Our target was an MGMT family protein from Corynebacterium: MPVIEQVLDFVDRIPAGQVATYGEIGHAVGCSARQVGRIMRDHGHQTNWWRVVRADGTSTVAEKARPHWITDGLPLTEKGVDLRRI

Our starting binder was a nanobody: EVQLVESGGGLVQPGRSLTLSCAASGFTERRGLEGWYRQAPGKQRELVAAIATAITNYADSVKGRFTISRDNAKNSIYLQMNSLRPEDTALYYCARYEDDSSEDDEYYWGQGTQVTVSS

Here is the predicted structure of the unmutated complex.
């Protein structure tokens, strides 16, 4: 399976109430975190994209993601998802 | 701090099965990716199977034959290896990846357990 498809499949399998970091996804599929970020930017719009966050729980699209995070029941900080409470 | 101890390796004939186990200690409720890697002589270490938050991923060469699982009560992960082939011969490592903004805290490794598949 091509790496793009592996990343998108992984992201779509993240359930509500969970997130994964770019680095976690990269190591799970065998590519870099930067490559995961590029794939999500170019191909991720139809996936559970709000469930992918930076290592510190932040997101460059946090304002767009926050309604989804609330619906998912994720513990939040002012800047993102509180990874310590998941 | 984190310790990972593998077991279950051995010498087996092609087509047989083995279960590898990895007991983890020295960490508490930290999120992370856990996985099995392998290294054959003269080759680079490669990912075999990974598990994060209950999502699994496999190298193409092992899909349908190997299954990773986790038992949180025992702080252990497992690799069920079915239909073993000579190409699966390698030193198998359990690893834990923690994605944190500090340098140097990305991987913890066990010492490895040898799997040899030979007739």
């Amino acid at each position: 399976m091509p790496v793009i498809e592996q990343v998108l499949d992984f992201v779509d399998r993240i359930p509500a109430g969970q997130v994964a970091t770019y680095g976690e996804i990269g190591h799970a599929v065998g590519c870099s975190a930067r490559q995961v970020g590029r794939i999500m930017r170019d191909h991720g719009h139809q996936t559970n994209w709000w469930r992918v966050v930076r290592a510190d729980g932040t997101s460059t699209v946090a304002e767009k993601a926050r309604p989804h995070w609330i619906t998912d029941g994720l513990p939040l900080t002012e800047k993102g998802v509180d990874l310590r409470r998941i | 701090e984190v310790q990972l101890v593998e077991s279950g390796g051995g010498l087996v004939q092609p087509g047989r099965s083995l279960t590898l186990s990895c007991a983890a200690s020295g960490f508490t409720e930290r999120r992370g990716l856990e996985g099995w890697y392998r290294q054959a002589p003269g080759k680079q270490r490669e990912l075999v199977a990974a598990i994060a938050t209950a999502i699994t991923n496999y190298a193409d060469s092992v899909k349908g034959r190997f299954t990773i699982s986790r038992d949180n009560a025992k702080n252990s992960i497992y690799l069920q290896m079915n239909s073993l082939r000579p190409e699966d011969t390698a030193l198998y490592y359990c690893a834990r990846y923690e994605d944190d903004s500090s340098e140097d805290d990305e991987y913890y490794w066990g010492q490895g357990t040898q799997v040899t598949v030979s007739s």

Let's begin with the site, numbering each chain sequentially rather than by an antibody scheme. The nanobody sat against a helical patch, with its Leu33, Ala50 and Tyr97 gathered around target Gly23, Glu24, His27 and Ala28. Its CDR2 loop reached target Phe10 and Arg13, while Arg31 in CDR1 formed a salt bridge with target Glu24.

All the structures and outcomes here were computed, and none was measured in the lab. Each variant was built on the best design so far, which I'll call the template.

## Variant 1: D99E

With D99E in CDR3, binding was expected to stay level with the template. The aspartate had hydrogen-bonded to target Thr21 and the backbone of Gly23. The longer glutamate kept the Thr21 bond and exchanged the other for packing on target Ala55, apparently an even trade. The template stayed as it was.

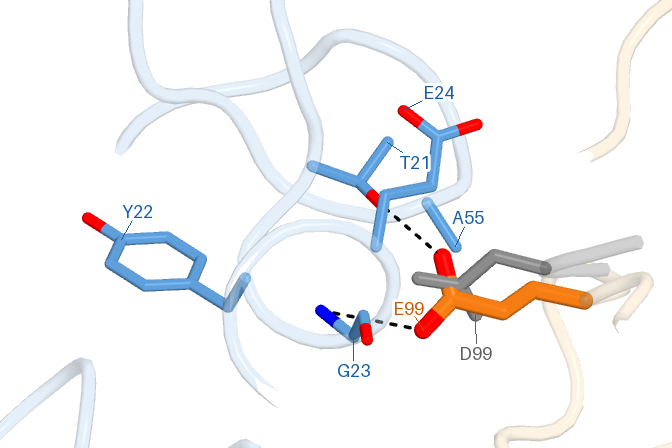
D99E near target Thr21, Gly23 and Ala55, with the old side chain in gray, the new one in orange and target residues in blue. In every panel, a dashed line is a polar contact in that particular model; the discussion ignores those that don't recur across predictions.

## Variant 2: L33K

Modelled with the target, L33K was seemingly a weaker binder. This CDR1 leucine had rested against target Glu24, His27 and Ala28, and the lysine variant could not be placed reliably. Despite the nearby glutamate, this spot probably suited a nonpolar side chain better than a charge.

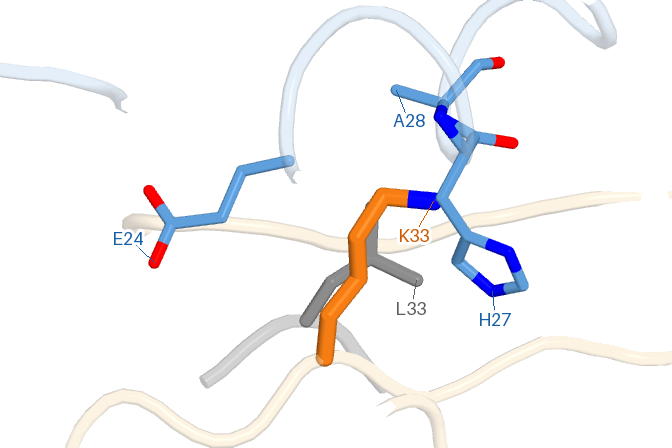
L33K beside target Glu24, His27 and Ala28.

## Variant 3: Y107S

Grafting Y107S onto the template left its predicted grip unchanged. The CDR3 tyrosine had both packed against target His27 and hydrogen-bonded to it, whereas serine only grazed it. Those tyrosine contacts therefore seemed dispensable, though the replacement was not kept.

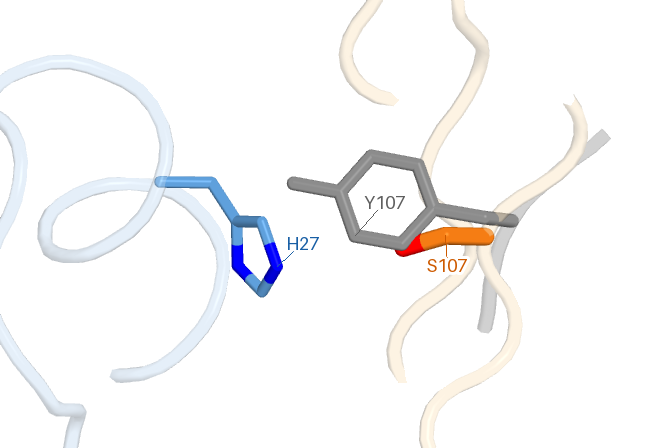
Y107S next to target His27.

## Variant 4: N57M, D99E, S101E

For N57M, D99E and S101E together, the computed verdict was strongly destabilizing for binding. In the template, Asn57 of CDR2 had hydrogen-bonded to the backbone of target Ala28, and Ser101 of CDR3 had no lasting contact. The variant gave no trustworthy structure. Since D99E alone had been neutral, losing the asparagine's bond was a plausible cause, but this combination could not establish it.

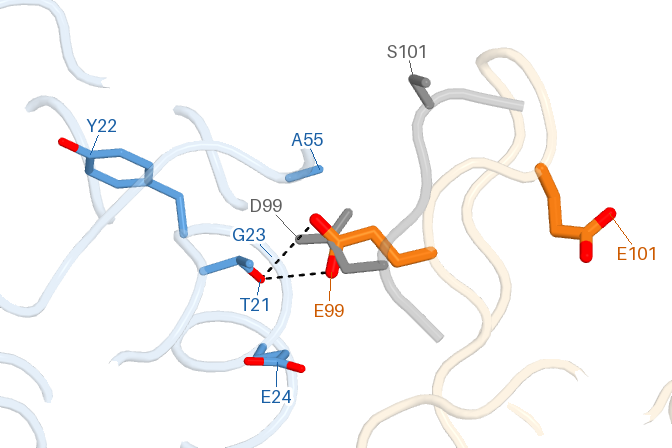
D99E and S101E, with target Thr21, Gly23, Glu24 and Ala55.

## Variant 5: E34M

Our calculations indicated that E34M disfavored complex formation. Glu34 in CDR1 had made no steady contact with the target, and the variant's placement was uncertain, so the contacts did not explain the loss.

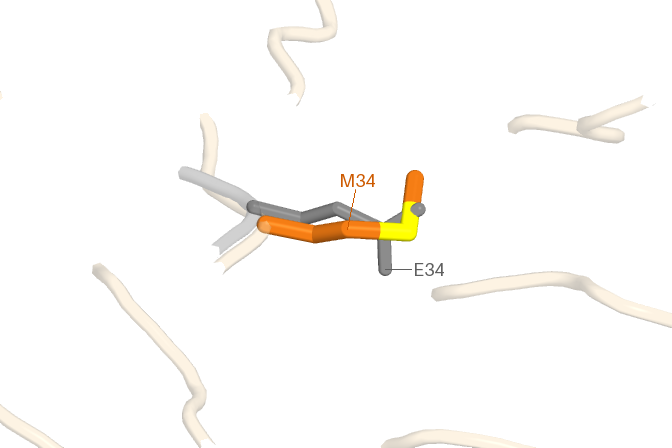
E34M, with no target residue close enough to draw.

## Variant 6: D99E, S101E, E103G

With D99E, S101E and E103G, all in CDR3, the binder was predicted to be tighter than the template. Glu99 kept the bond to target Thr21, although it lay near the like charge of target Glu24. Positions 101 and 103 had been out of steady contact. Now Glu101 formed a salt bridge with target Arg84, and Gly103 brushed target Ala55. Framework Leu47 also gained packing on target Val29.

The new charge pair offered an appealing explanation, but no variant isolated it. All three replacements went into the template.

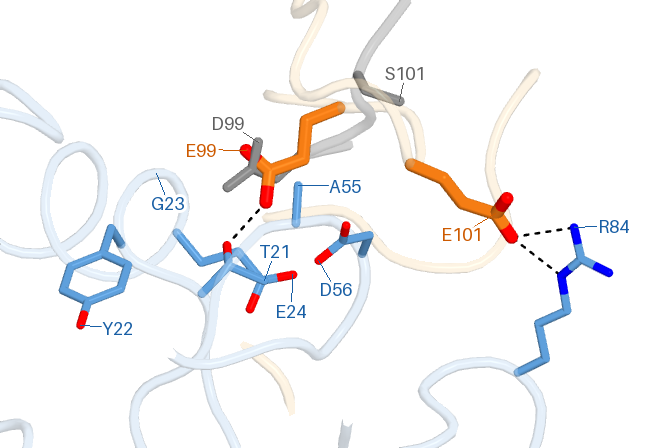
D99E and S101E among target Thr21, Glu24, Ala55 and Arg84.

## Variant 7: D100V

Once D100V was introduced, binding was expected to decrease relative to the new template. The CDR3 aspartate had only skimmed target Ala55, and valine made no persistent contact, while binder Asn57 gained packing on target Ala28. These small shifts left the decline unexplained.

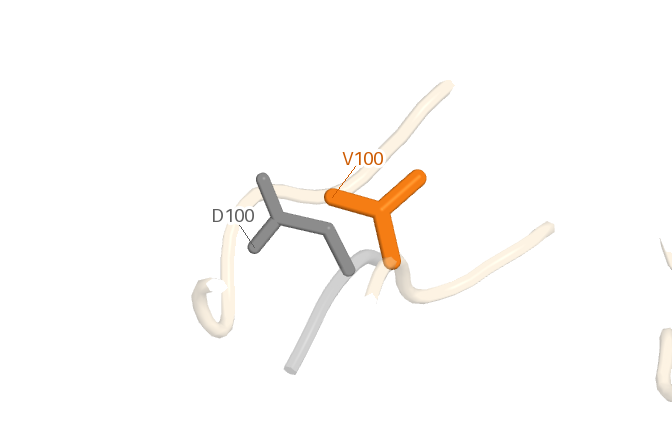
D100V, with no target residue near enough to be shown.

## Variant 8: N57E

In the modelled complex, N57E appeared to weaken binding. In this template, the asparagine had hydrogen-bonded to both target Gln6 and the backbone of Ala28. Glutamate lost those bonds, packed on target Phe10 and Ala28, and formed a salt bridge with Arg13, but it also approached the target's negative Asp9. Elsewhere, binder Thr53 gained contact with target Gln18, and binder Leu47 lost target Val29.

Asparagine can donate hydrogen bonds and a charged glutamate cannot. That loss, together with the repulsion, probably outweighed the salt bridge.

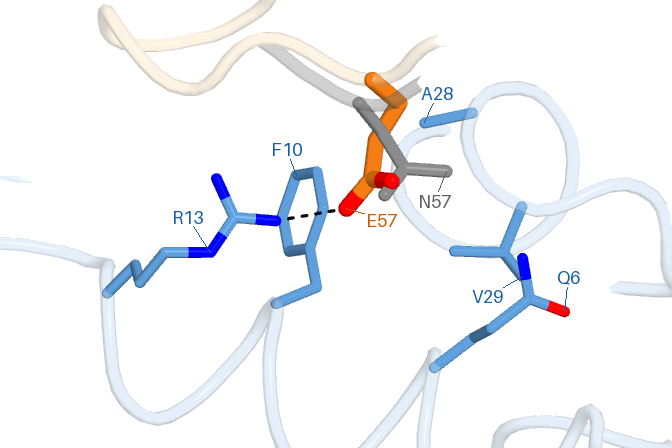
N57E with target Gln6, Phe10, Arg13 and Ala28.

## Variant 9: R30K

Putting R30K into CDR1 made no real difference to the predicted grip. Arginine had lightly touched target Leu83, Arg84 and Ile86, and lysine held on to none of them. Such glancing contacts apparently mattered little, and the template kept its arginine.

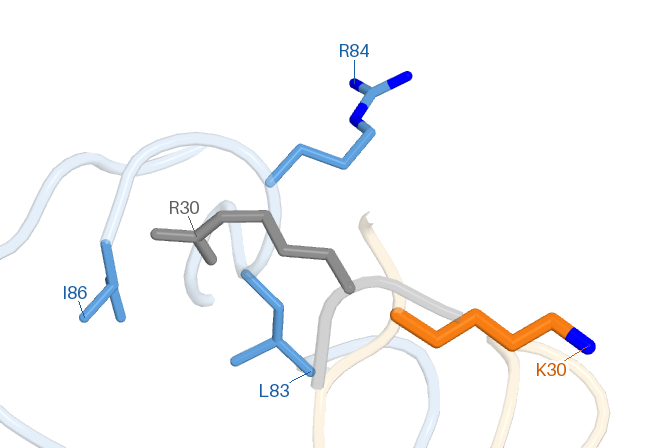
R30K near target Leu83, Arg84 and Ile86.

## Variant 10: T56P, N57P, Y97N

The computed verdict on T56P, N57P and Y97N was a severe loss of binding. Binder Thr56 had made a backbone hydrogen bond to target Arg13, Asn57 had bonded to target Gln6 and Ala28, and Tyr97 had lain against target Gly23 and His27. No dependable pose emerged for the variant. Prolines restrict the backbone and lack its amide hydrogen, and asparagine offers less surface than tyrosine, so any of the three could have contributed.

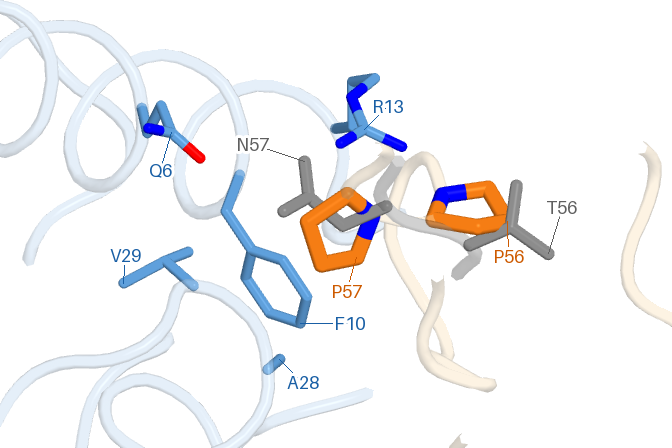
T56P and N57P laid onto the earlier design's pose, with target Gln6, Phe10, Arg13 and Ala28.

## Variant 11: Y107L

Our calculations indicated that Y107L favored complex formation. Leucine gave up the tyrosine's hydrogen bond to target His27 but still packed against it. Recall that serine here had been neutral. Together, these results suggested that the bond was unnecessary and that a medium-sized nonpolar side chain fitted this edge better. Leu107 joined the template.

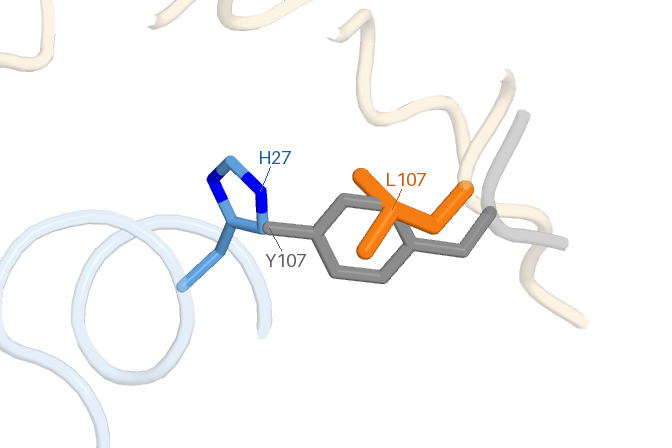
Y107L next to target His27.

## Variant 12: A52L

With A52L, the binder was predicted to be far tighter than the template. This CDR2 alanine had made no steady contact, whereas leucine reached target Phe10, Ala20 and Glu24. It probably filled vacant space and buried nonpolar surface.

Some contacts went in exchange: binder Arg30 lost a hydrogen bond to the backbone of target Leu83, binder Leu33 left target Glu24, and binder Leu107 eased away from target His27. The new packing seemed to more than compensate, and Leu52 was carried forward.

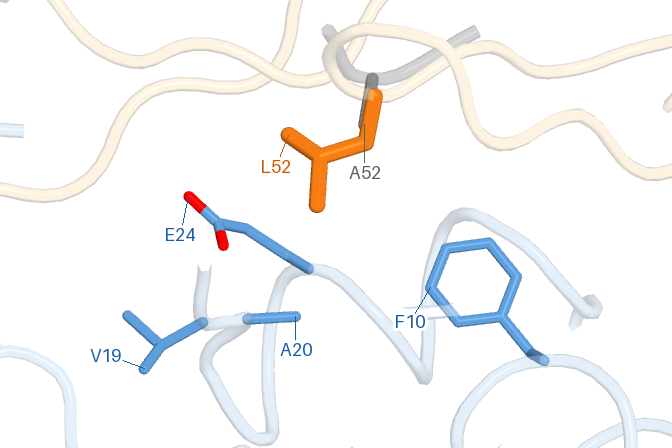
A52L with target Phe10, Val19, Ala20 and Glu24.

## Variant 13: G32A, E34M, E106Y

With G32A and E34M in CDR1 and E106Y in CDR3, binding was expected to stay about level. None of these positions engaged the target steadily, before or after. E34M alone had hurt an earlier template, and the contacts did not tell us why it was tolerated here. None of the three was adopted.

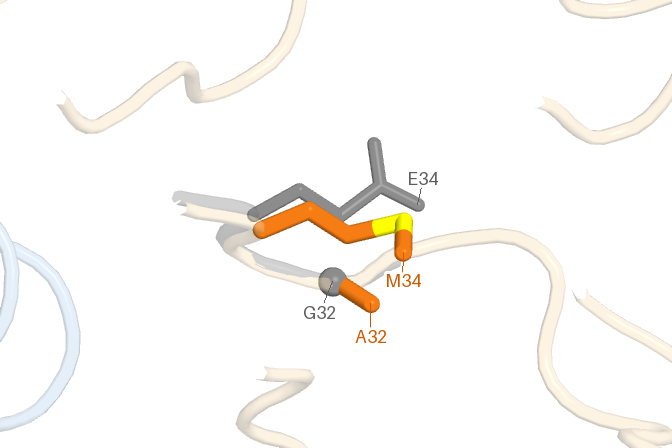
G32A and E34M, with no target residue within drawing range.

## Variant 14: I55V, N57M, E98Q

The variant carrying I55V, N57M and E98Q was modelled as a much weaker binder. Ile55 in CDR2 had nestled against target Phe10, Arg13, Ile14 and Pro15, Asn57 had bonded to target Gln6 and Ala28, and Glu98 in CDR3 had no regular partner on the target. The new complex was too uncertain to read. Once again a loss accompanied the removal of Asn57, although shortening Ile55 or neutralizing Glu98 might also have mattered.

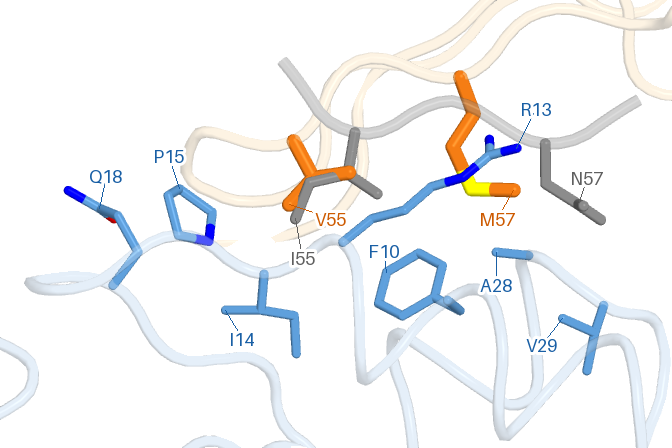
I55V and N57M with target Phe10, Arg13, Ile14, Pro15 and Ala28.

## Variant 15: E99L

Grafting E99L onto the template greatly loosened its predicted grip. Glutamate had hydrogen-bonded to target Thr21 and packed on Ala55. Leucine kept the packing, added target Leu83 and removed the like charge near Glu24, but it could not make the bond.

Elsewhere, binder Leu33 and Leu107 regained their lost packing, framework Tyr37 bonded to the backbone of target His27, and binder Ile55 lost target Pro15. The gains apparently could not replace the polar link to Thr21.

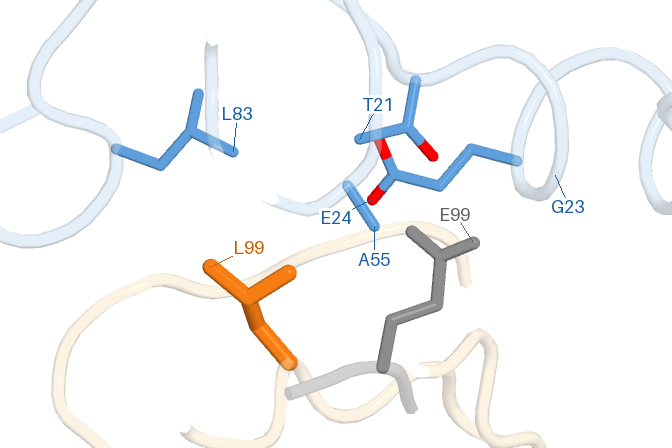
E99L among target Thr21, Glu24, Ala55 and Leu83.

## Variant 16: E99M

For E99M, the computed verdict was strongly destabilizing for binding. Methionine still lay against target Ala55, and binder Leu33 regained target Glu24, but the Thr21 bond was gone again. Because a flexible nonpolar side chain also fared badly, the missing carboxylate seemed a likelier cause than leucine's branched shape.

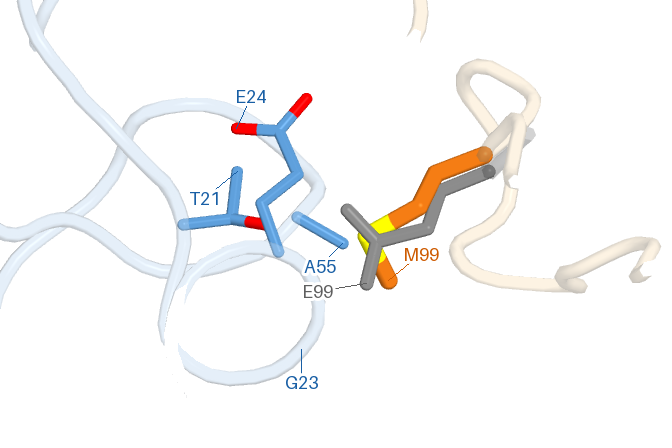
E99M near target Thr21, Gly23, Glu24 and Ala55.

## Variant 17: T53R, E99K, L107E

Our calculations indicated that T53R, E99K and L107E together heavily disfavored complex formation. In CDR2, Arg53 traded threonine's hydrogen bond with target Gln18 for one to the backbone of Val19. Lys99 kept target Ala55 but lost Thr21, and Glu107, like the leucine, only grazed target His27.

Although binder Tyr37 gained a bond to the His27 backbone, binder Arg31 lost its links to target Val19 and Glu24, and binder Glu101 lost its salt bridge with target Arg84. The damage fitted the earlier results at position 99, but could not be assigned to one replacement.

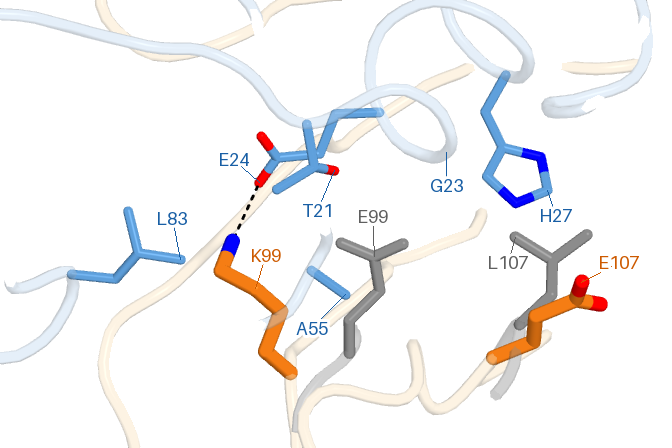
E99K and L107E with target Thr21, Glu24, His27 and Ala55.

## What this target wanted

The best design was variant 12, which carried A52L, D99E, S101E, E103G and Y107L and was predicted to bind far better than the start, with a confidently modelled interface.

Its sequence was: EVQLVESGGGLVQPGRSLTLSCAASGFTERRGLEGWYRQAPGKQRELVAAILTAITNYADSVKGRFTISRDNAKNSIYLQMNSLRPEDTALYYCARYEEDESGDDELYWGQGTQVTVSS

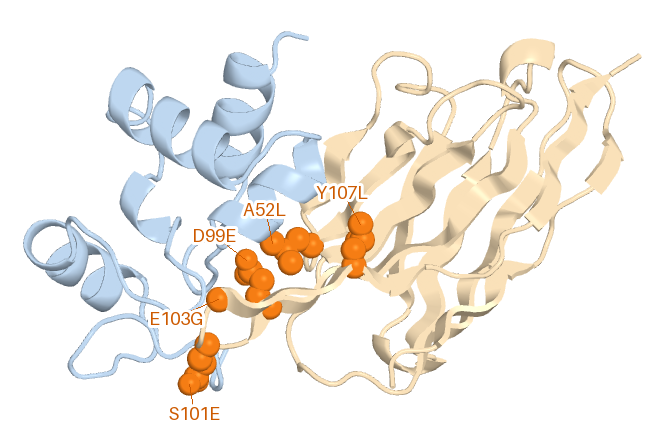
The whole final complex, with the target in pale blue, the binder in pale orange and side chains that differ from the start as orange spheres.

So what did the predictions favor? First came nonpolar packing on the target's helices. The clearest case was binder Leu52 against target Phe10, Ala20 and Glu24, together with Leu33 on target His27 and Ala28. Binder Ile55 and Tyr97 extended that surface, though neither was tested alone, and leucine was preferred at the peripheral position 107.

Around that packing, the predictions favored well-placed polar groups on the binder: asparagine at 57 for target Gln6 and the Ala28 backbone, and an acidic side chain at 99 for target Thr21. The best model also paired binder Arg31 with target Glu24 and binder Glu101 with target Arg84, although their separate worth remained untested.

The predictions argued against lysine at 33, glutamate at 57, nonpolar side chains at 99 and valine at 100, and less directly against methionine at 57 or prolines at 56 and 57. Overall, they favored filling unused space beside the helices while preserving the hydrogen bonds from binder positions 57 and 99.